The target is a putative zinc ribbon domain-containing protein from Methanococcoides.

Target sequence: MDMKEFEGMVFCQSCGMPLGKDEDFGTNADGIKNDEYCLYCYQTGKFTQPDITLEEMIEQTSKAIDKEGVMSLEEAKELSQQNIPKLKRWK

Starting antibody Fv, numbered sequentially along each chain: VH: EVQLVESGGGLVQPGGSLRLSCAASGFTFDEYAMHWVRQAPGKGLEWVASINSYNGRTYYADSVKGRFTISADTSKNTAYLQMNSLRAEDTAVYYCARNNLTGWRRLRNRAEYWGQGTLVTVSS VL: DIQMTQSPSSLSASVGDRVTITCRASQSSFVFVAWYQQKPGKAPKLLIYSSTRLQSGVPSRFSGSRSGTDFTLTISSLQPEDFATYYCQQNKLGDPRLTFGQGTKVEIK

Co-folded model of the target and the binder:
């Protein structure tokens, strides 16, 4: 994947979802927008699924991408397997 | 009901300029990509340019770089294509198209919605 | 650059026929394919997105499939309103371009 064409795009550092509007971002404990995680992964300073494994996140994210009609489940799994392990949460 | 309406086409001489407009209505999402796609007489579809409504980033086909400029006025829900230094090979019907960029949909561009097209003829 | 090779460029068929149209991508990784129908004097209409998914309001006789770098549009039983030109369109993840195939004209036999 050539990331130069994604320069300036922000990705959730837990699930990899691209973030745009402030409403896409999660929140810190003080309610202020968190700059690294999406609203689905991070709320009020905590991960919403603190015990989820890397493999479970890959599977969950692949299904979400497929459900949105972005790409096939097989393609979504390949993308998630390639990219999610590199995100801050999973390093 | 969603709708895209192109305007501004017409006859222009080589080297001339023209500005196309694409007015959008009926859309409920506020982050989107707008595309211009052209079709020369008897030919297939050719992508020309795209703009992201949220961050303003623009992309151009090599055949139009330096000559065409895509822009958007989100307050008017309208995209524009400024075409300068026009050539005979730019003669085509110009369609505008649009897709939703919410969430995971930012990962791909496609032409979900299309206007009716506006004809640009570049001829001496 | 990713290039799409669409085949055939034209075909003749009768109402009721099963029709298949193929696009081949030069690369396989993270390629998305959409299929469009265009009738003379009209704008294209999206039929299939994400290679296999049917756009809302499109009849179920249309389907899309993928095998490796080959993407196929199938019309299971051709109807009179299906005589049109069909285009595949792909973009690679991270590539802003909308690369179109050259089109397939489906004509009445």
């Amino acid at each position: 994947m050539d990331m130069k064409e994604f320069e300036g795009m922000v990705f959730c550092q837990s699930c990899g979802m691209p973030l745009g509007k402030d409403e896409d971002f999660g929140t810190n404990a003080d309610g202020i927008k968190n700059d690294e995680y999406c609203l689905y992964c991070y709320q009020t300073g905590k991960f919403t699924q603190p015990d989820i494994t890397l493999e479970e996140m890959i599977e969950q994210t692949s299904k979400a991408i497929d459900k949105e009609g972005v790409m096939s489940l097989e393609e979504a799994k390949e993308l998630s397997q390639q990219n999610i392990p590199k995100l801050k949460r999973w390093k | 009901e969603v709708q895209l309406v192109e305007s501004g086409g017409g006859l222009v001489q080589p080297g001339g300029s023209l500005r196309l407009s694409c007015a959008a209505s009926g859309f409920t999402f506020d982050e989107y990509a707008m595309h211009w796609v052209r079709q020369a007489p008897g030919k297939g579809l050719e992508w020309v340019a795209s703009i992201n409504s949220y961050n303003g980033r623009t992309y151009y086909a090599d055949s139009v770089k330096g000559r065409f400029t895509i822009s958007a006025d989100t307050s008017k829900n309208t995209a524009y294509l400024q075409m300068n230094s026009l050539r005979a090979e730019d003669t085509a019907v110009y369609y505008c198209a649009r897709n939703n960029l919410t969430g995971w949909r930012r990962l791909r561009n496609r032409a979900e919605y299309w206007g009716q097209g506006t004809l640009v003829t570049v001829s001496s | 650059d990713i290039q799409m090779t669409q085949s055939p460029s034209s075909l003749s068929a009768s109402v009721g026929d099963r029709v298949t149209i193929t696009c081949r991508a030069s690369q396989s990784s993270f390629v998305f394919v959409a299929w469009y129908q265009q009738k003379p004097g009209k704008a294209p209409k999206l039929l299939i997105y994400s290679s296999t998914r049917l756009q809302s309001g499109v009849p179920s006789r249309f389907s899309g499939s993928r095998s490796g770098t080959d993407f196929t549009l199938t019309i299971s039983s051709l109807q009179p309103e299906d005589f049109a030109t069909y285009y595949c369109q792909q973009n690679k993840l991270g590539d802003p371009r909308l690369t179109f195939g050259q089109g397939t004209k489906v004509e009445i036999k």

Every structure and outcome here is a computed prediction, not a laboratory measurement.

## Mutant 1

Light Ser29→Lys + light Asp95→Lys is predicted to bind far better than the starting design. In CDR-L1, Ser29 only grazes the target's Glu78, whereas lysine reaches it and forms a salt bridge. In CDR-L3, Asp95 sits near the target's like-charged Glu5, and lysine removes that pairing without making a steady contact. Added attraction and relieved repulsion may both contribute. This mutant becomes the template for further replacements.

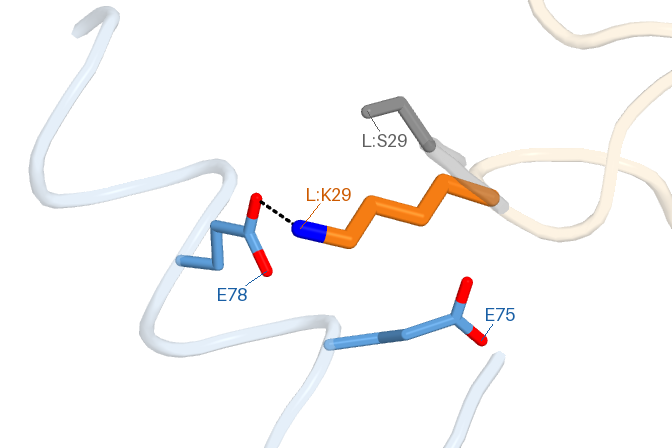
Light Ser29→Lys beside target Glu75 and Glu78, with the old side chain gray, the new one orange and target residues blue. In every panel, a dashed line is a polar contact in that particular model; the text follows the consensus of the predictions, so the two can differ.

## Mutant 2

The light Arg53→Gln + light Leu93→Val variant loses much of its predicted affinity. Arg53, in CDR-L2, forms a salt bridge with the target's Asp66, hydrogen-bonds to the Asp66 and Met71 backbones, and rests against Gly69. The shorter, neutral glutamine keeps none of this. Val93 still meets target Met1 and Phe6 but trades Leu79 for Met71. Losing the arginine's network looks the likelier cause, and the template stays.

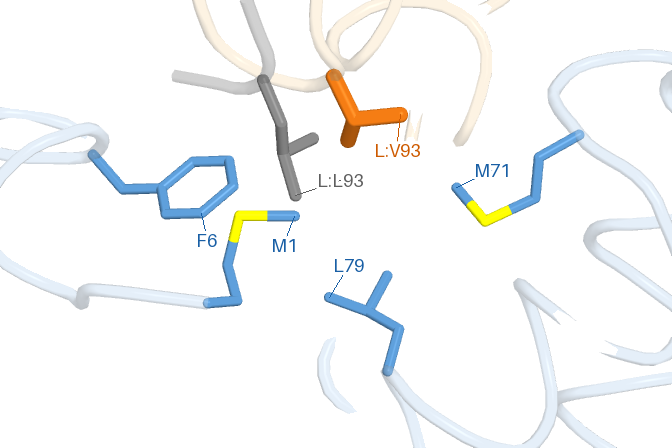
Light Leu93→Val with target Met1, Phe6, Met71 and Leu79.

## Mutant 3

For heavy Asn55→Ser + heavy Trp104→Met, the modelled verdict is strongly destabilizing for binding. Trp104, in CDR-H3, spans the target's Cys15–Pro18 loop and the helix bearing Thr61, Ala64, Ile65 and Glu68. Methionine lets go of Cys15, Gly16, Pro18 and Thr61, suggesting that a flexible chain cannot stand in for the broad ring. Asn55 has only a marginal contact with target Gly8 to lose. Neither replacement is kept.

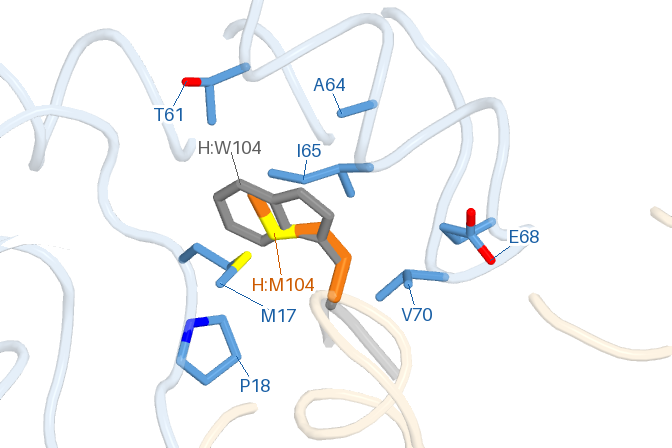
Heavy Trp104→Met with target Met17, Pro18, Thr61, Ala64, Ile65 and Glu68.

## Mutant 4

The likely effect of heavy Gly103→Ile + light Leu93→Ile is that binding gets neither stronger nor weaker. Ile103 settles against the target's Met17 and Pro18, which glycine hardly reaches. Ile93 keeps target Leu79 and gains Met71 but releases Met1 and Phe6. Elsewhere, CDR-H3 gains hydrogen bonds to target Glu68, while heavy Asp30 and Arg105 lose their salt bridges. These changes may cancel, and the template is unchanged.

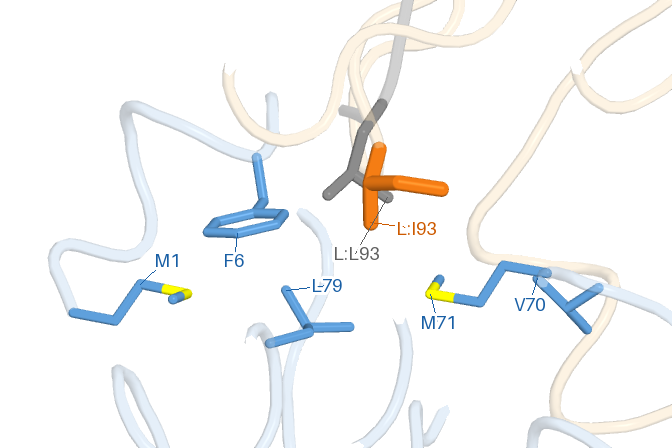
Light Leu93→Ile with target Met1, Phe6, Val70, Met71 and Leu79.

## Mutant 5

Modelling heavy Arg108→Thr + light Phe30→Trp suggests better binding. Heavy position 108, in CDR-H3, only brushes the target's Val70 with either side chain. Light Trp30 lies against the same target residues as phenylalanine: Met1, Glu75, Glu78 and Leu79. The larger ring may cover them more fully, but the contacts do not clearly explain the gain. Both replacements enter the template.

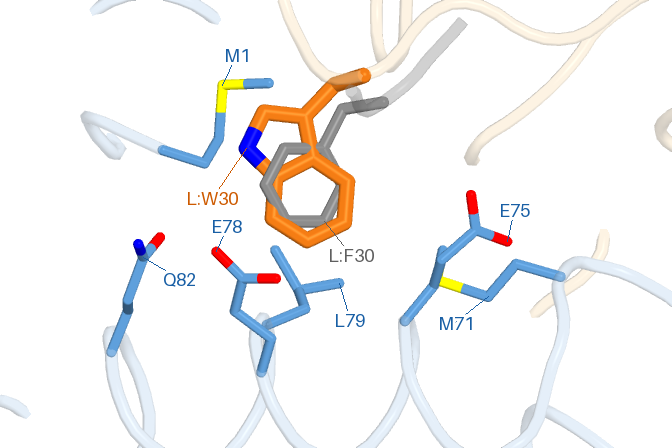
Light Phe30→Trp with target Met1, Glu75, Glu78 and Leu79.

## Mutant 6

The heavy Ala111→Leu + light Trp30→Phe variant loses predicted affinity. Neither side chain at heavy 111 makes steady contact with the target. The restored phenylalanine holds target Glu78 and Leu79 but misses Met1 and Glu75. Together with mutant 5, this points to tryptophan as the better fit, although an indirect cost of Leu111 remains possible. The template keeps Ala111 and Trp30.

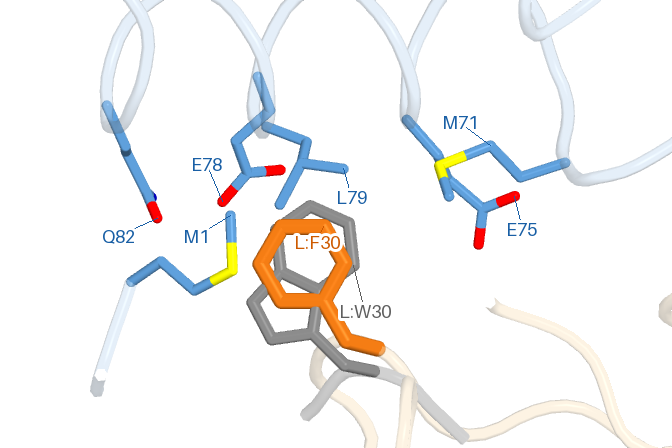
Light Trp30→Phe with target Met1, Glu75, Glu78 and Leu79.

## Mutant 7

Light Ser50→Gly + light Gly94→Asp is computed to be strongly destabilizing for binding. Ser50, in CDR-L2, hydrogen-bonds to the backbone of the target's Gly69 and Val70, and both bonds disappear with glycine. Asp94 adds contact with target Glu5 and Phe6, but brings a negative charge to an acidic spot, and neighbouring light Leu93 loses target Leu79. Either replacement could be responsible, and both are dropped.

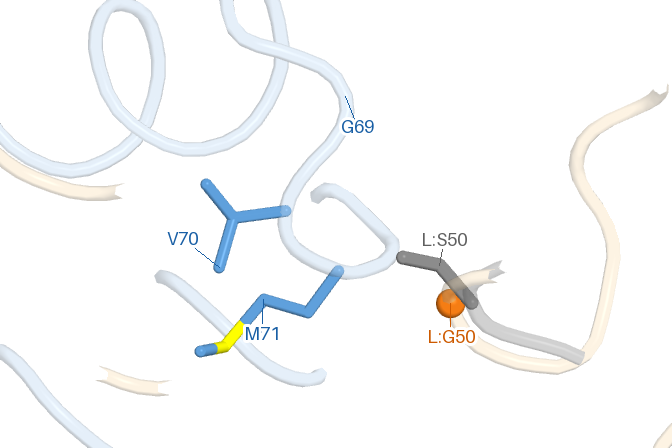
Light Ser50→Gly with target Gly69, Val70 and Met71.

## Mutant 8

With heavy Glu31→Asp + light Lys95→Ser, binding is expected to stay about the same. In CDR-H1, Asp31 forms a salt bridge with the target's Lys21 and avoids the glutamate's closeness to target Asp24, yet no net benefit appears. Lysine and serine at light 95 both just skim target Glu5, so a positive charge seems dispensable there. The template stands.

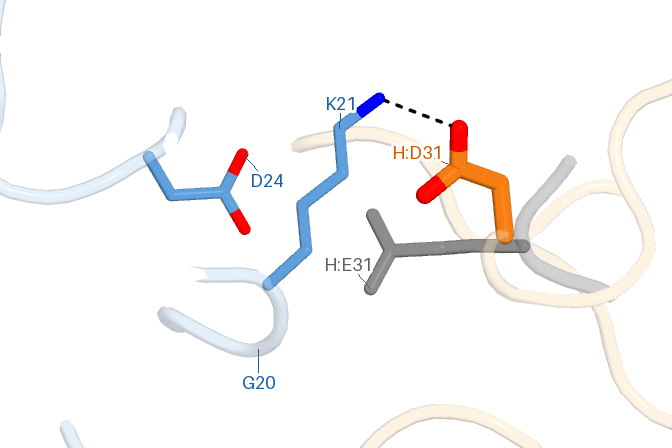
Heavy Glu31→Asp with target Gly20, Lys21 and Asp24.

## Mutant 9

Predictions for light Arg53→Asn + light Leu93→Asn indicate far poorer binding. Asn53 loses the salt bridge and backbone hydrogen bonds, leaving only a faint contact with the target's Gly69. Polar Asn93 leaves the hydrophobic cluster of target Phe6, Met71 and Leu79 and touches just Met1 and Asp2. Two distinct sets of contacts fail together, so the cost cannot be divided. The template is retained.

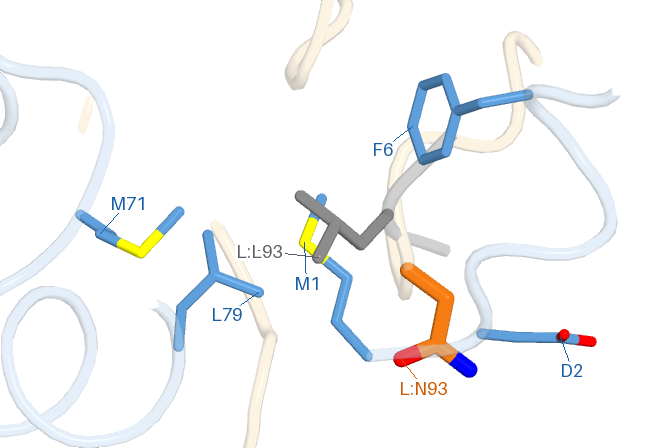
Light Leu93→Asn with target Met1, Asp2, Phe6, Met71 and Leu79.

## Mutant 10

The heavy Tyr54→Phe + heavy Leu107→Gln variant is predicted to lose affinity. Phe54, in CDR-H2, rests on the target's Gly20 as tyrosine does, and Gln107 keeps leucine's contacts with target Phe6 and Pro18. Unchanged partners leave the decline unexplained, though placing a polar amide against two nonpolar rings is a plausible cost. Neither replacement is carried forward.

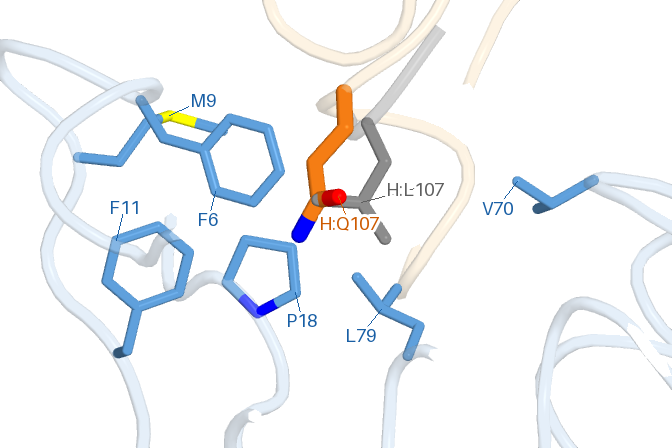
Heavy Leu107→Gln with target Phe6, Met9, Phe11 and Pro18.

## Mutant 11

For light Arg53→Asn + light Gly94→Glu, the computed verdict is a large loss of binding strength. Asn53 again gives up the bonds to the target's Asp66 and Met71. Glu94 presses against target Glu5, pairing like charges, and light Leu93 loses target Leu79, as it does beside Asp94. Recurring losses implicate both removing Arg53 and putting an acid at 94, though neither is tested alone. The template stays.

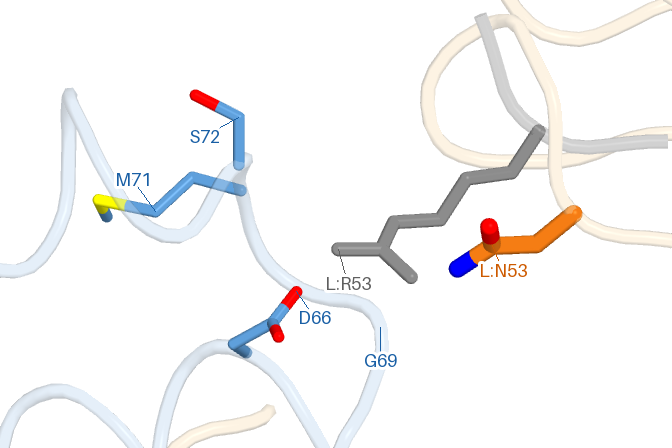
Light Arg53→Asn with target Asp66, Gly69, Met71 and Ser72.

## Mutant 12

The likely effect of heavy Asp30→Tyr + light Ser50→Asp is that binding gets much weaker. Tyr30 forfeits the salt bridge to the target's Lys21 and finds no lasting substitute. Asp50 touches target Val70 but loses serine's backbone hydrogen bonds, probably because a carboxylate cannot donate to carbonyl oxygens. Light Tyr49 also slips off target Gly69. Both replacements are set aside.

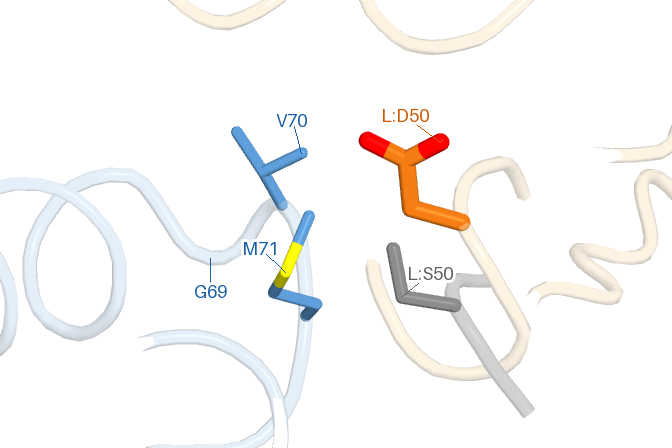
Light Ser50→Asp with target Gly69, Val70 and Met71.

## Mutant 13

Modelling heavy Tyr54→Phe + heavy Trp104→Leu suggests far poorer binding. Phe54 again keeps the target's Gly20, while Leu104 retains only Met17, Ala64 and Ile65 from the tryptophan's wide footprint. Mutant 10 shares Phe54 and suffers less, which points to position 104. As with methionine, hydrophobicity without the ring's breadth seems insufficient. The template is unchanged.

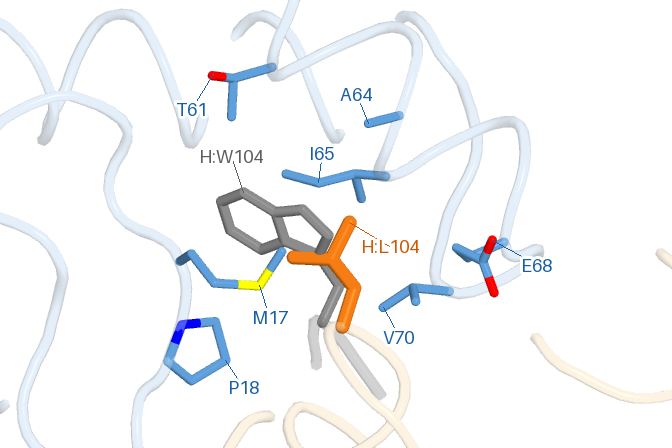
Heavy Trp104→Leu with target Met17, Pro18, Thr61, Ala64, Ile65 and Glu68.

## Mutant 14

The heavy Arg106→Asn + light Lys29→Pro variant shows a large drop in predicted affinity. Arg106, in CDR-H3, lies along the target's Pro18 and Leu19, hydrogen-bonds to the Pro18 backbone and forms a salt bridge with Asp24. Asparagine merely contacts Met9 and Pro18. Pro29 loses the bridge to target Glu78 and may also constrain CDR-L1. Removing two charge pairs plausibly explains the drop, and neither replacement is kept.

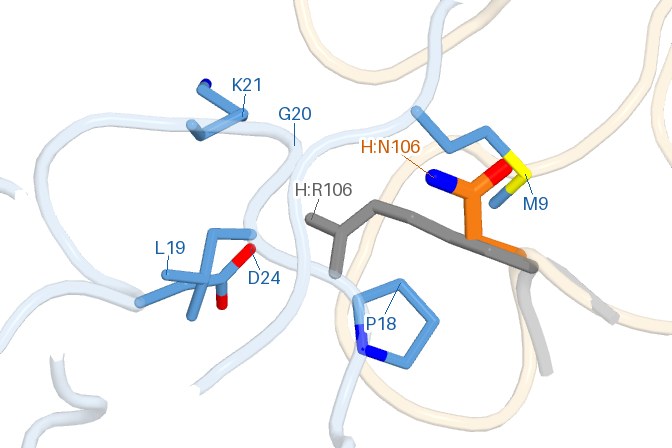
Heavy Arg106→Asn with target Met9, Pro18, Leu19 and Asp24.

## Mutant 15

Heavy Arg106→Lys + light Phe32→Lys is computed to be stabilizing for binding. Lys106 gives up the backbone hydrogen bond but keeps the target's Pro18, Leu19 and Asp24, and adds Met9. In CDR-L1, Lys32 preserves phenylalanine's contact with target Met71 and forms a salt bridge with Glu75, while framework residue light Arg66 loses its own bridge to that glutamate. Each lysine appears to offer a nonpolar stem and a well-placed charge, though their shares of the gain are unknown. Both join the template.

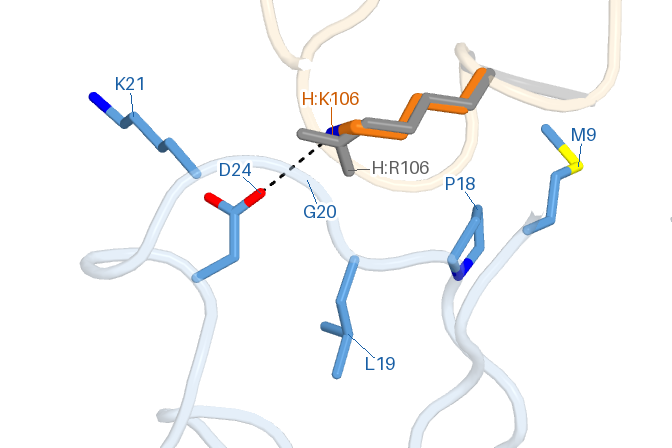
Heavy Arg106→Lys with target Met9, Pro18, Leu19 and Asp24.

## The resulting design

Mutant 15 is the best design overall, with a confidently modelled interface and far better predicted binding than the start. It carries heavy Arg106→Lys + Arg108→Thr and light Ser29→Lys + Phe30→Trp + Phe32→Lys + Asp95→Lys.

Final sequence: VH: EVQLVESGGGLVQPGGSLRLSCAASGFTFDEYAMHWVRQAPGKGLEWVASINSYNGRTYYADSVKGRFTISADTSKNTAYLQMNSLRAEDTAVYYCARNNLTGWRKLTNRAEYWGQGTLVTVSS VL: DIQMTQSPSSLSASVGDRVTITCRASQSKWVKVAWYQQKPGKAPKLLIYSSTRLQSGVPSRFSGSRSGTDFTLTISSLQPEDFATYYCQQNKLGKPRLTFGQGTKVEIK

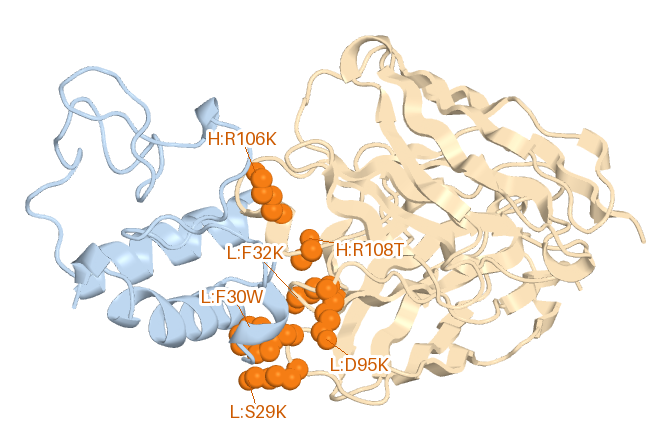
The final complex, with the target pale blue, the binder pale orange and side chains that differ from the start as orange spheres.

## What the target wants

The predictions favor a hydrophobic core surrounded by positive charges, although paired replacements make each position's role an inference. Heavy 104 wants tryptophan, broad enough to join the target's Cys15–Pro18 loop to its Thr61–Glu68 helix. Light 30 also appears to prefer tryptophan, over target Met1, Glu78 and Leu79. Leucine suits heavy 107 and light 93 near target Phe6, and isoleucine seems tolerated at light 93.

Around that core, the models favor long basic side chains facing the target's acids: light Arg53 at Asp66, light Lys29 at Glu78, light Lys32 at Glu75, heavy Arg105 at Glu68, and lysine or arginine at heavy 106 for Asp24. Target Lys21 is the exception, and pairs with heavy Asp30. Light 50 appears to need a small hydrogen-bond donor such as serine for the target's Gly69–Val70 backbone.

The predictions argue against acids at light 94 or 95 beside target Glu5, smaller side chains at heavy 104, short neutral ones at light 53 or heavy 106, and polar ones at light 93 or heavy 107.